# Mutating a minibinder against a HEPN domain-containing protein

The target was a HEPN domain-containing protein from Micrococcaceae.

Target sequence: MINILRSSSPWGDSSVVQSGIALEALGYLIDVNKNDGTSLNRRKQMNFKPGLRVILADMKIHPLVDVDDWIERADAAYMSAKHPDRAALDSLEVLNTLRENLLVLRFWVALELGAKPKSLMAGLETDRLGSEFVPVE

Starting binder: QFSPSQREEILRMRRAYRSNRDAFFEAFGLDDEEDREAFKAAIRTRLRYRFLGDDDGASPERRAFVEAFIEMLLSVLIDDA

Predicted starting complex, target first:
């Protein structure tokens, strides 16, 4: 087992893969725990995009500007990081996708621990991950 | 190979990731966190309750999966791995 694989993007591959695995597992666990697995496929597995929707449905609030856009980008980044023979994605797009993956996971955990939605949204305004990364010239 | 611009983006993300960990502690009123392990224990306790319940009814396979998920989540959100 080679679990320290460094694909074509060493700076982001480990983080994108780890956050993707965490999101995939979380969607699965929420669904089986709360919904009796109704979002699982015929092989009793959670497809990635449906899993992301399960996570967001479990949250009172979320930190995303555009949910549908995030879902598509998160799926693309995760699949690209897992399958390095696919075409490379734009590095800045991948960084922003990773930023959003981390915000979703952080918000979900915070809400589970009883954090107040207003406090999370206020914290987002000052959070370095709360703003999109833009090109550096 | 990374251009200078791409290297700057990577460095920004790594700094933001570490800063995200500090902001995460602050969001729970732990501005001056003294004990990361106590905070991790709180997360473990809550998530075990959420996904395994408060009794021993979960199968060994389900328990192992939940425990592995919790440790990966802690690694992604809190640890410097």

All structures and binding outcomes here came from computed predictions, not measurements.

1. With F51L/F69W, the complex was predicted to be far less stable than with the starting binder, which remained our baseline. In the binder's second helix, Phe51 had reached target Leu26, Leu29, Ile30, Asn33 and Trp108; leucine kept only Leu29 and Trp108. In its third helix, Trp69 hydrogen-bonded to the target's Ala22 backbone but lost Leu29. The phenylalanines probably fitted this hydrophobic patch better.

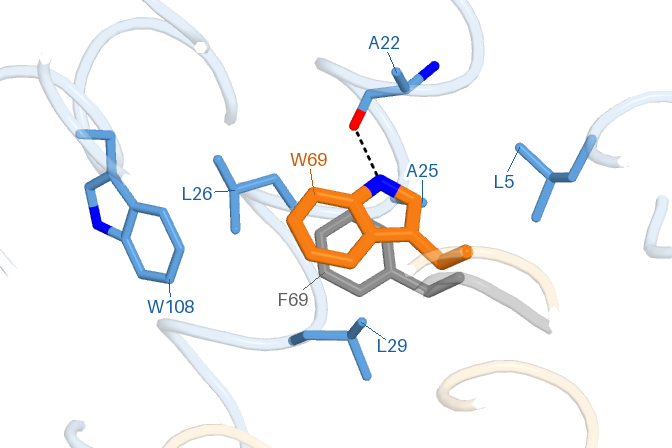
F69W near target Ala22, Ala25 and Leu26, with the old side chain gray, the new one orange and target residues blue. Each close-up shows one of several predicted models, with close polar atoms joined by dashes; the text follows the consensus of the predictions, so the two can differ.

2. Variant L73T/V76Y, in the third helix, was predicted to lower affinity and was dropped. The smaller, polar Thr73 kept target Leu105 but lost Val109, while Tyr76 added target Leu102 and Leu105. Thinner hydrophobic cover at 73 may have outweighed that gain, though the mutations were not separated.

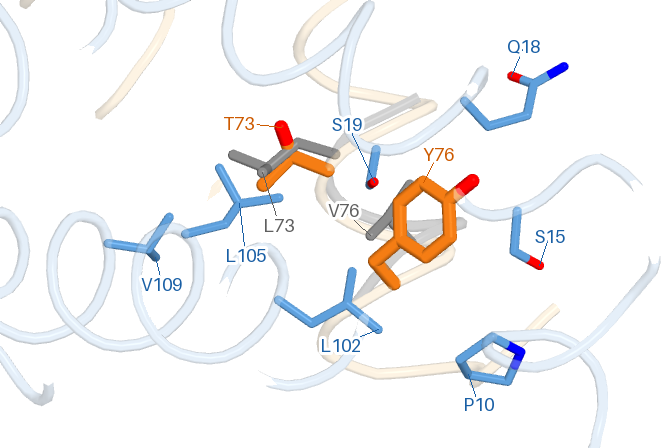
L73T and V76Y with target Gln18, Leu102, Leu105 and Val109.

3. Carrying E9L/R46Q, the modelled complex appeared about as stable as the baseline. Leu9, in the first helix, met target Leu92 just as glutamate had. Gln46 gave up arginine's salt bridge to target Glu112 but still hydrogen-bonded to that residue, so the charge seemed dispensable. As with any tie, the baseline stayed.

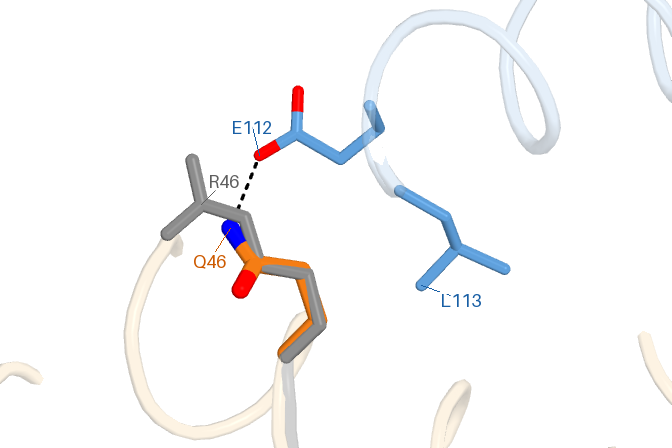
R46Q beside target Glu112 and Leu113.

4. The M13I/N20V variant was predicted to engage the target about as strongly as the baseline did. Along the first helix, position 13 traded target Leu95 and Phe133 for Asn96 and Arg99, and position 20 traded Leu129 for Leu103. These branched side chains found different partners without an evident advantage.

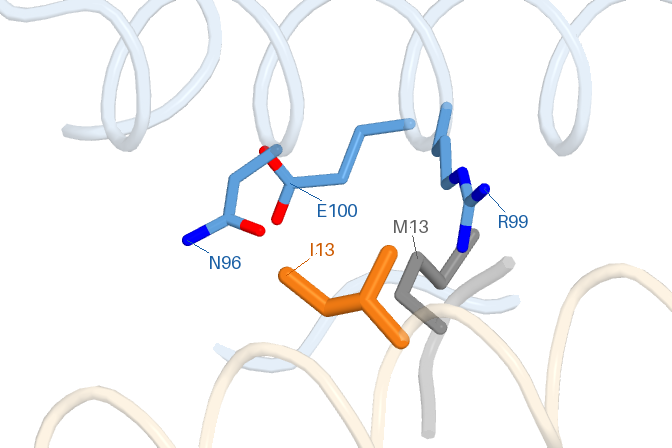
M13I near target Asn96 and Arg99, with the old binder laid onto the new pose.

5. For the complex, N20A/A27W was computed to be roughly affinity-neutral. Ala20 lost target Leu129, while the large Trp27 rested against target Ala115, Ser119 and Leu120, where alanine had only grazed Leu120. Binder Phe28 also lost target Leu113, so gains and losses may have cancelled.

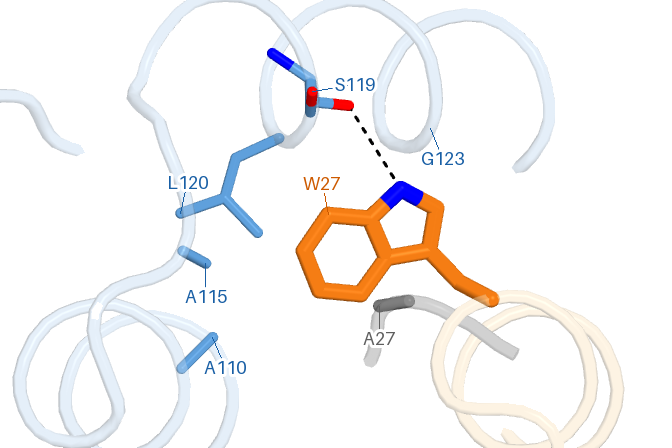
A27W against target Ala115, Ser119 and Leu120.

6. Once the binder acquired M13L/Y17M, the complex was predicted to be more stable, and this variant became the baseline. Leu13 kept target Leu95 and exchanged Phe133 for Asn96. Met17 lay against target Leu98 and Arg99, where tyrosine had met Leu102. Binder Ile10 also gained target Leu92. Together, the aliphatic side chains may have seated the first helix better against the target's leucine-rich helix.

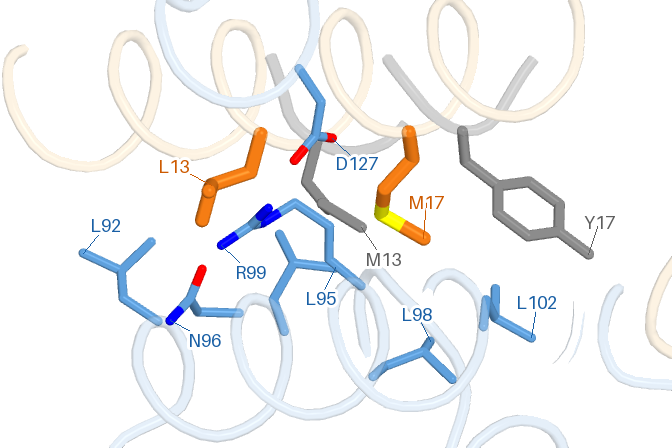
M13L and Y17M near target Leu95, Asn96, Leu98 and Arg99, with the old binder laid onto the new pose.

7. Variant A23Q/F24L was predicted to preserve affinity. Gln23 touched target Gly123, as alanine had. Leu24 held target Arg106 and Ala110 but no longer reached Val109, suggesting that this first-helix site could manage with a smaller hydrophobic side chain.

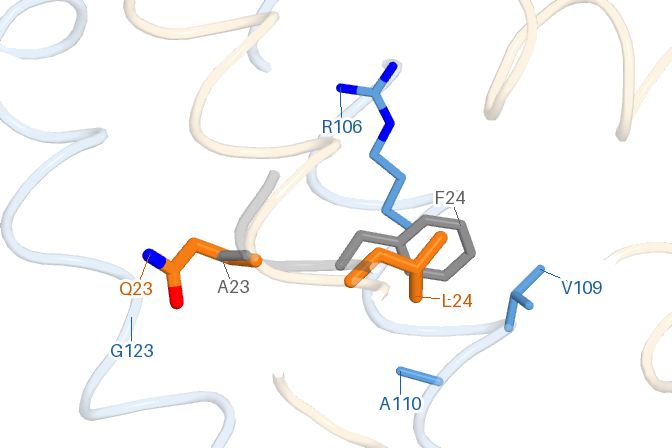
A23Q and F24L with target Arg106, Val109, Ala110 and Gly123.

8. Carrying A27L/A42R, the modelled complex appeared more stable than the baseline, and both mutations were carried forward. Leu27, like alanine, only brushed the target around Ala115 and Leu120. In the second helix, Ala42 had scarcely reached target Leu113, whereas Arg42 lay against it and hydrogen-bonded to its backbone. Arginine's long reach was a plausible explanation, but neither mutation was tested alone.

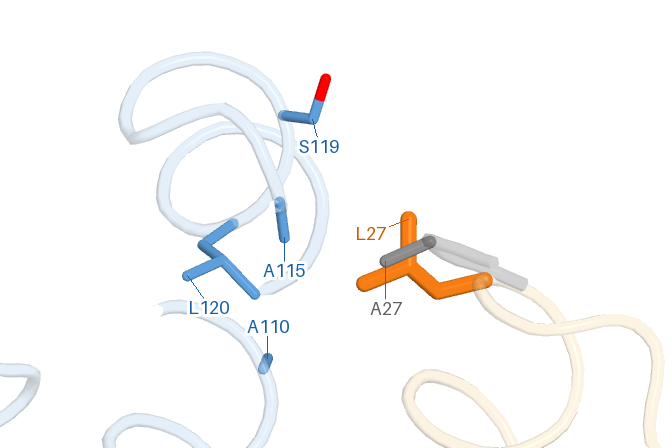
A27L near target Ala110, Ala115 and Leu120.

9. The E9R/A16R variant was predicted to bind about as strongly as the baseline. Arg9 retained target Leu92 and added a hydrogen bond to the Glu137 backbone. Arg16, like the alanine before it, only skimmed the target around Arg99 and Asp127. Binder Phe2 and Gln6 lost contacts, perhaps offsetting the new bond.

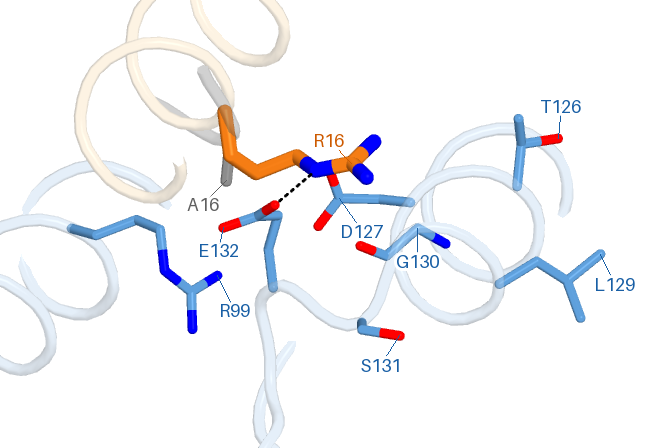
A16R near target Arg99, Asp127 and Ser131.

10. M17D/R50E was computed to be a roughly affinity-neutral change. Asp17 lost target Leu95 and Leu98 but formed a salt bridge with Arg106. Binder Arg50 had paired with target Asp58 and Glu112 while sitting near Lys34; glutamate instead paired with Lys34 and faced the like charge of Glu112. This mixed patch apparently offered a partner to either charge.

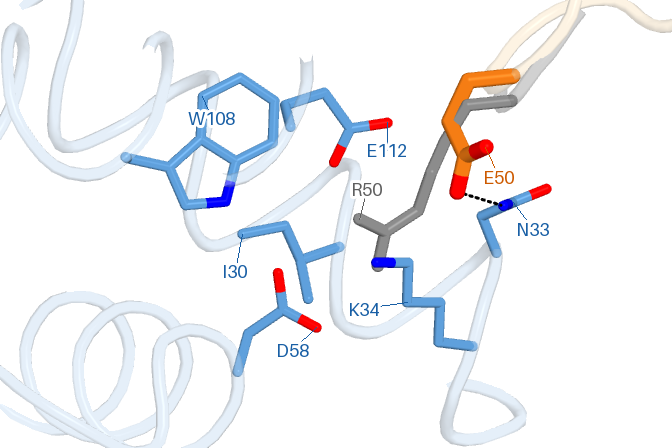
R50E among target Asn33, Lys34, Asp58 and Glu112.

11. With R14K/F28Y, the complex was expected to be about as stable as before. Lys14 settled against target Trp11, which arginine had only brushed. Tyr28 kept target Leu113 but lost Ala110. Both mutations largely preserved the side chain's chemistry, which may explain the tie.

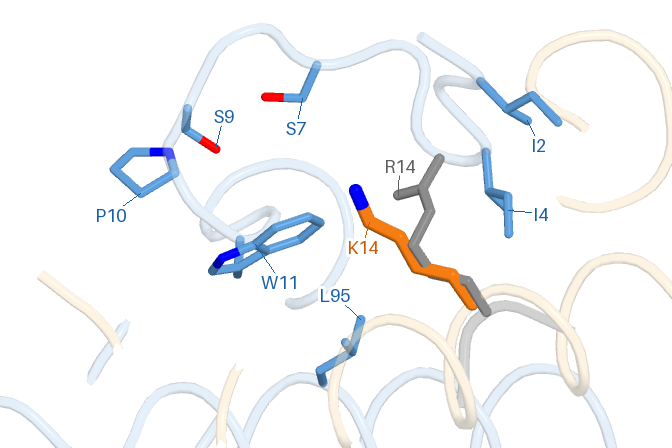
R14K beside target Trp11 and Leu95.

12. Variant M17D/L73R was predicted to lower affinity sharply and was discarded. Asp17 again swapped hydrophobic contacts for a salt bridge to target Arg106. Arg73 abandoned target Leu105 and Val109 for Ile21 and Ala22. Because M17D had been tolerated alongside R50E, the likelier cause was a charge at hydrophobic position 73, consistent with the earlier decline involving threonine there.

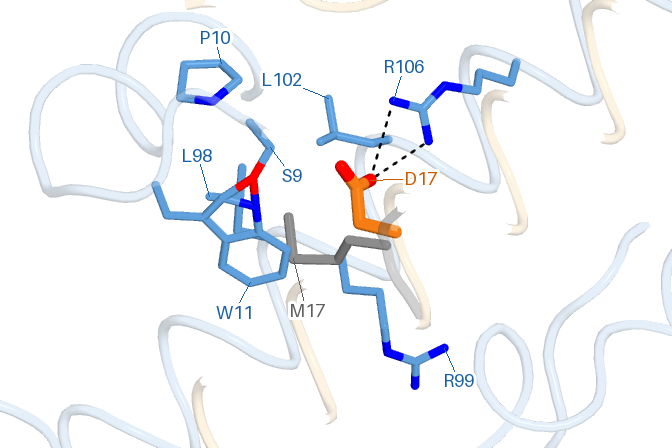
M17D near target Trp11, Arg99 and Arg106.

13. Carrying A16R/D79E, the modelled complex appeared as stable as the baseline. This time Arg16 formed a salt bridge with target Asp127 and hydrogen-bonded to Ser131, but also approached the positive Arg99, possibly cancelling the benefit. Position 79, in the binder's tail, made no steady contact with either side chain.

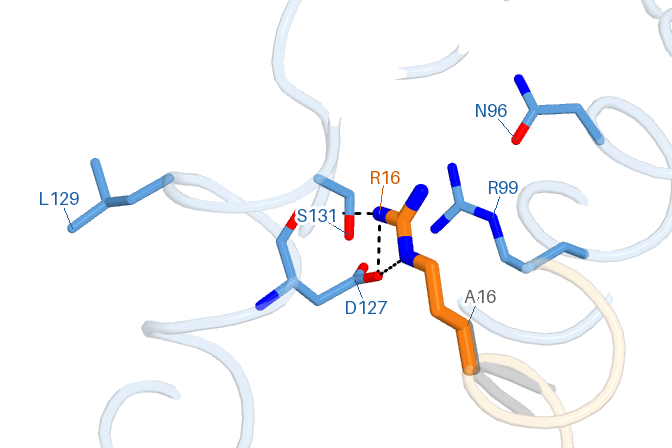
A16R among target Arg99, Asp127 and Ser131.

14. The A16E/V76F variant was predicted to engage the target about as strongly as the baseline did. Glu16 mirrored arginine's compromise, pairing with target Arg99 while facing Asp127. Phe76 extended valine's contact with target Gln18 to Ser19, Ala22 and Leu102. An aromatic ring therefore seemed to fit here, though without a net gain.

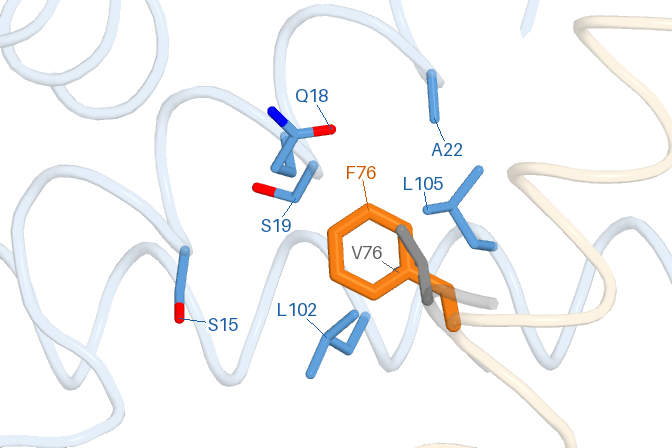
V76F against target Gln18, Ser19, Ala22 and Leu102.

15. For the complex, L13V/A81K was computed to be about affinity-neutral. The shorter Val13 kept target Leu95 and exchanged Asn96 for Arg99, so a smaller aliphatic side chain appeared adequate. At the binder's C-terminus, Lys81 found no lasting partner, nor had alanine.

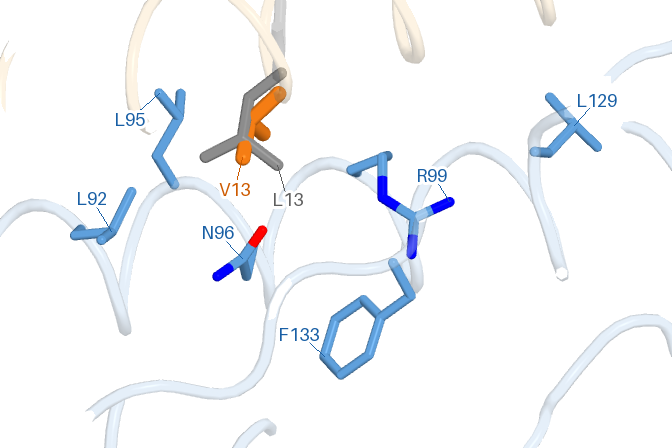
L13V near target Leu95, Asn96 and Arg99.

16. With R14S/R62L, predicted stability stayed about the same. Binder Arg14 had only grazed target Trp11 and Leu95, and Arg62, in the third helix, had only grazed Leu29 and Val32. Serine and leucine kept faint contact with Leu95 and Leu29, respectively. These peripheral arginines probably had little to lose.

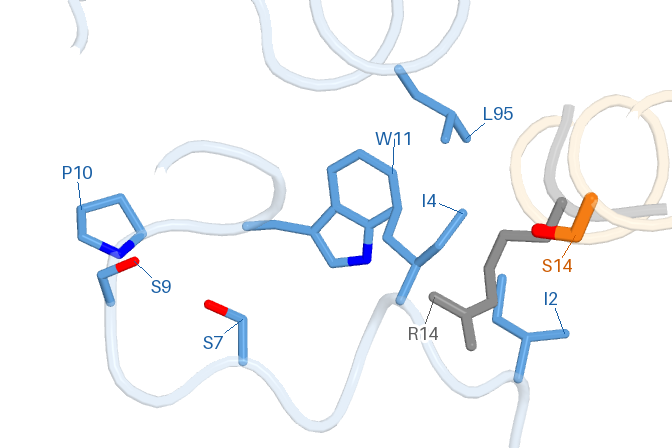
R14S near target Trp11 and Leu95.

17. Variant L11R/N20D was predicted to preserve affinity. Binder position 11 had no steady contact before or after. Asp20 kept asparagine's contact with target Leu103 and added a salt bridge to Arg99, perhaps too exposed to water to repay the cost of desolvating the charges.

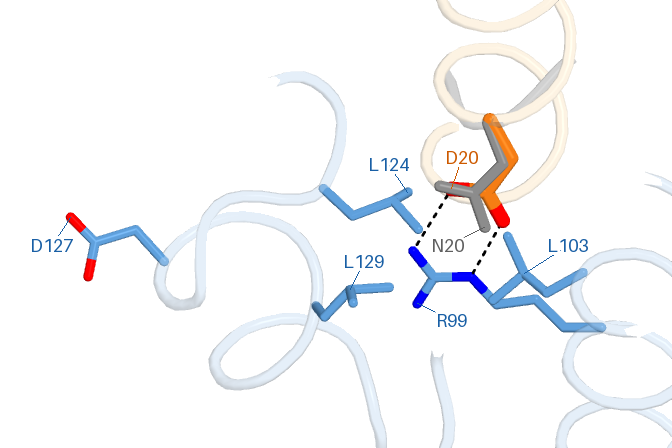
N20D beside target Arg99 and Leu103.

18. Carrying L27M/L47M, the modelled complex appeared about as stable as the baseline. Met27 made firmer contact with target Leu120 than leucine had, and Met47 kept Trp108 while adding Glu112. Binder Phe69 meanwhile lost target Ala22. Flexible methionine seemed an adequate substitute for leucine at both sites.

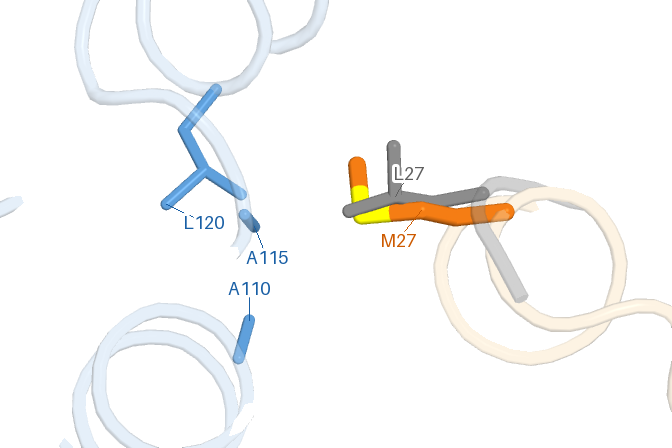
L27M near target Ala110, Ala115 and Leu120.

19. The I43V/R62L variant was predicted to bind about as strongly as the baseline. One carbon shorter, Val43 only skimmed target Val109, against which isoleucine had rested. Leu62 again brushed target Leu29. The second helix apparently tolerated this small loss of packing.

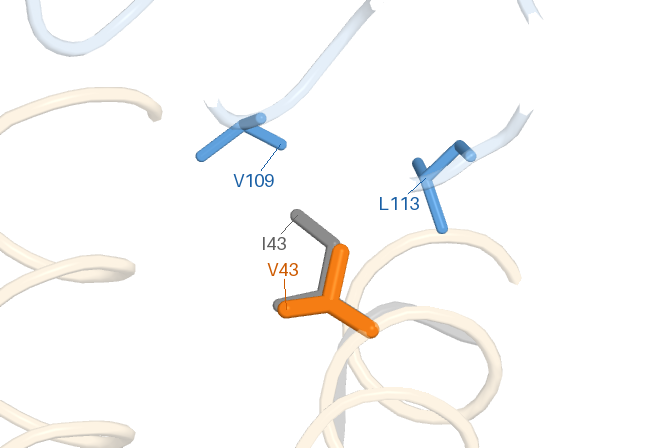
I43V near target Val109 and Leu113.

The best design overall was thus the baseline from variant 8, carrying M13L/Y17M/A27L/A42R. Its interface was modelled with confidence, and it was predicted to bind far better than the starting binder.

Final binder: QFSPSQREEILRLRRAMRSNRDAFFELFGLDDEEDREAFKARIRTRLRYRFLGDDDGASPERRAFVEAFIEMLLSVLIDDA

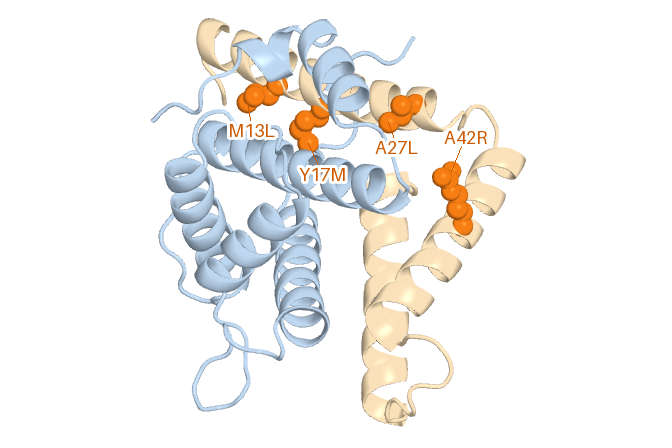
The final complex, with the target pale blue, the binder pale orange and side chains that differ from the start as orange spheres.

So what did this target want? The predictions favored a hydrophobic centre, with binder Phe51 and Phe69 covering target Leu26 and Leu29, Leu47 against Trp108, and Leu73 and Leu77 against Leu105 and Val109. Around it, they favored Leu13 paired with Met17 near target Leu95 and Leu98, and Leu27 paired with Arg42, the arginine reaching the backbone of target Leu113. Both gains belonged to pairs, and variants with other residues at 13, 17 or 27 could match the baseline.

The predictions argued against shrinking Phe51 while enlarging Phe69, and against polar or charged residues at 73, although these changes too came only in pairs. At the rim, variants with new salt bridges from binder positions 16, 20 or 50 brought no net gain, so the predictions favored preserving the central packing over adding charges around it.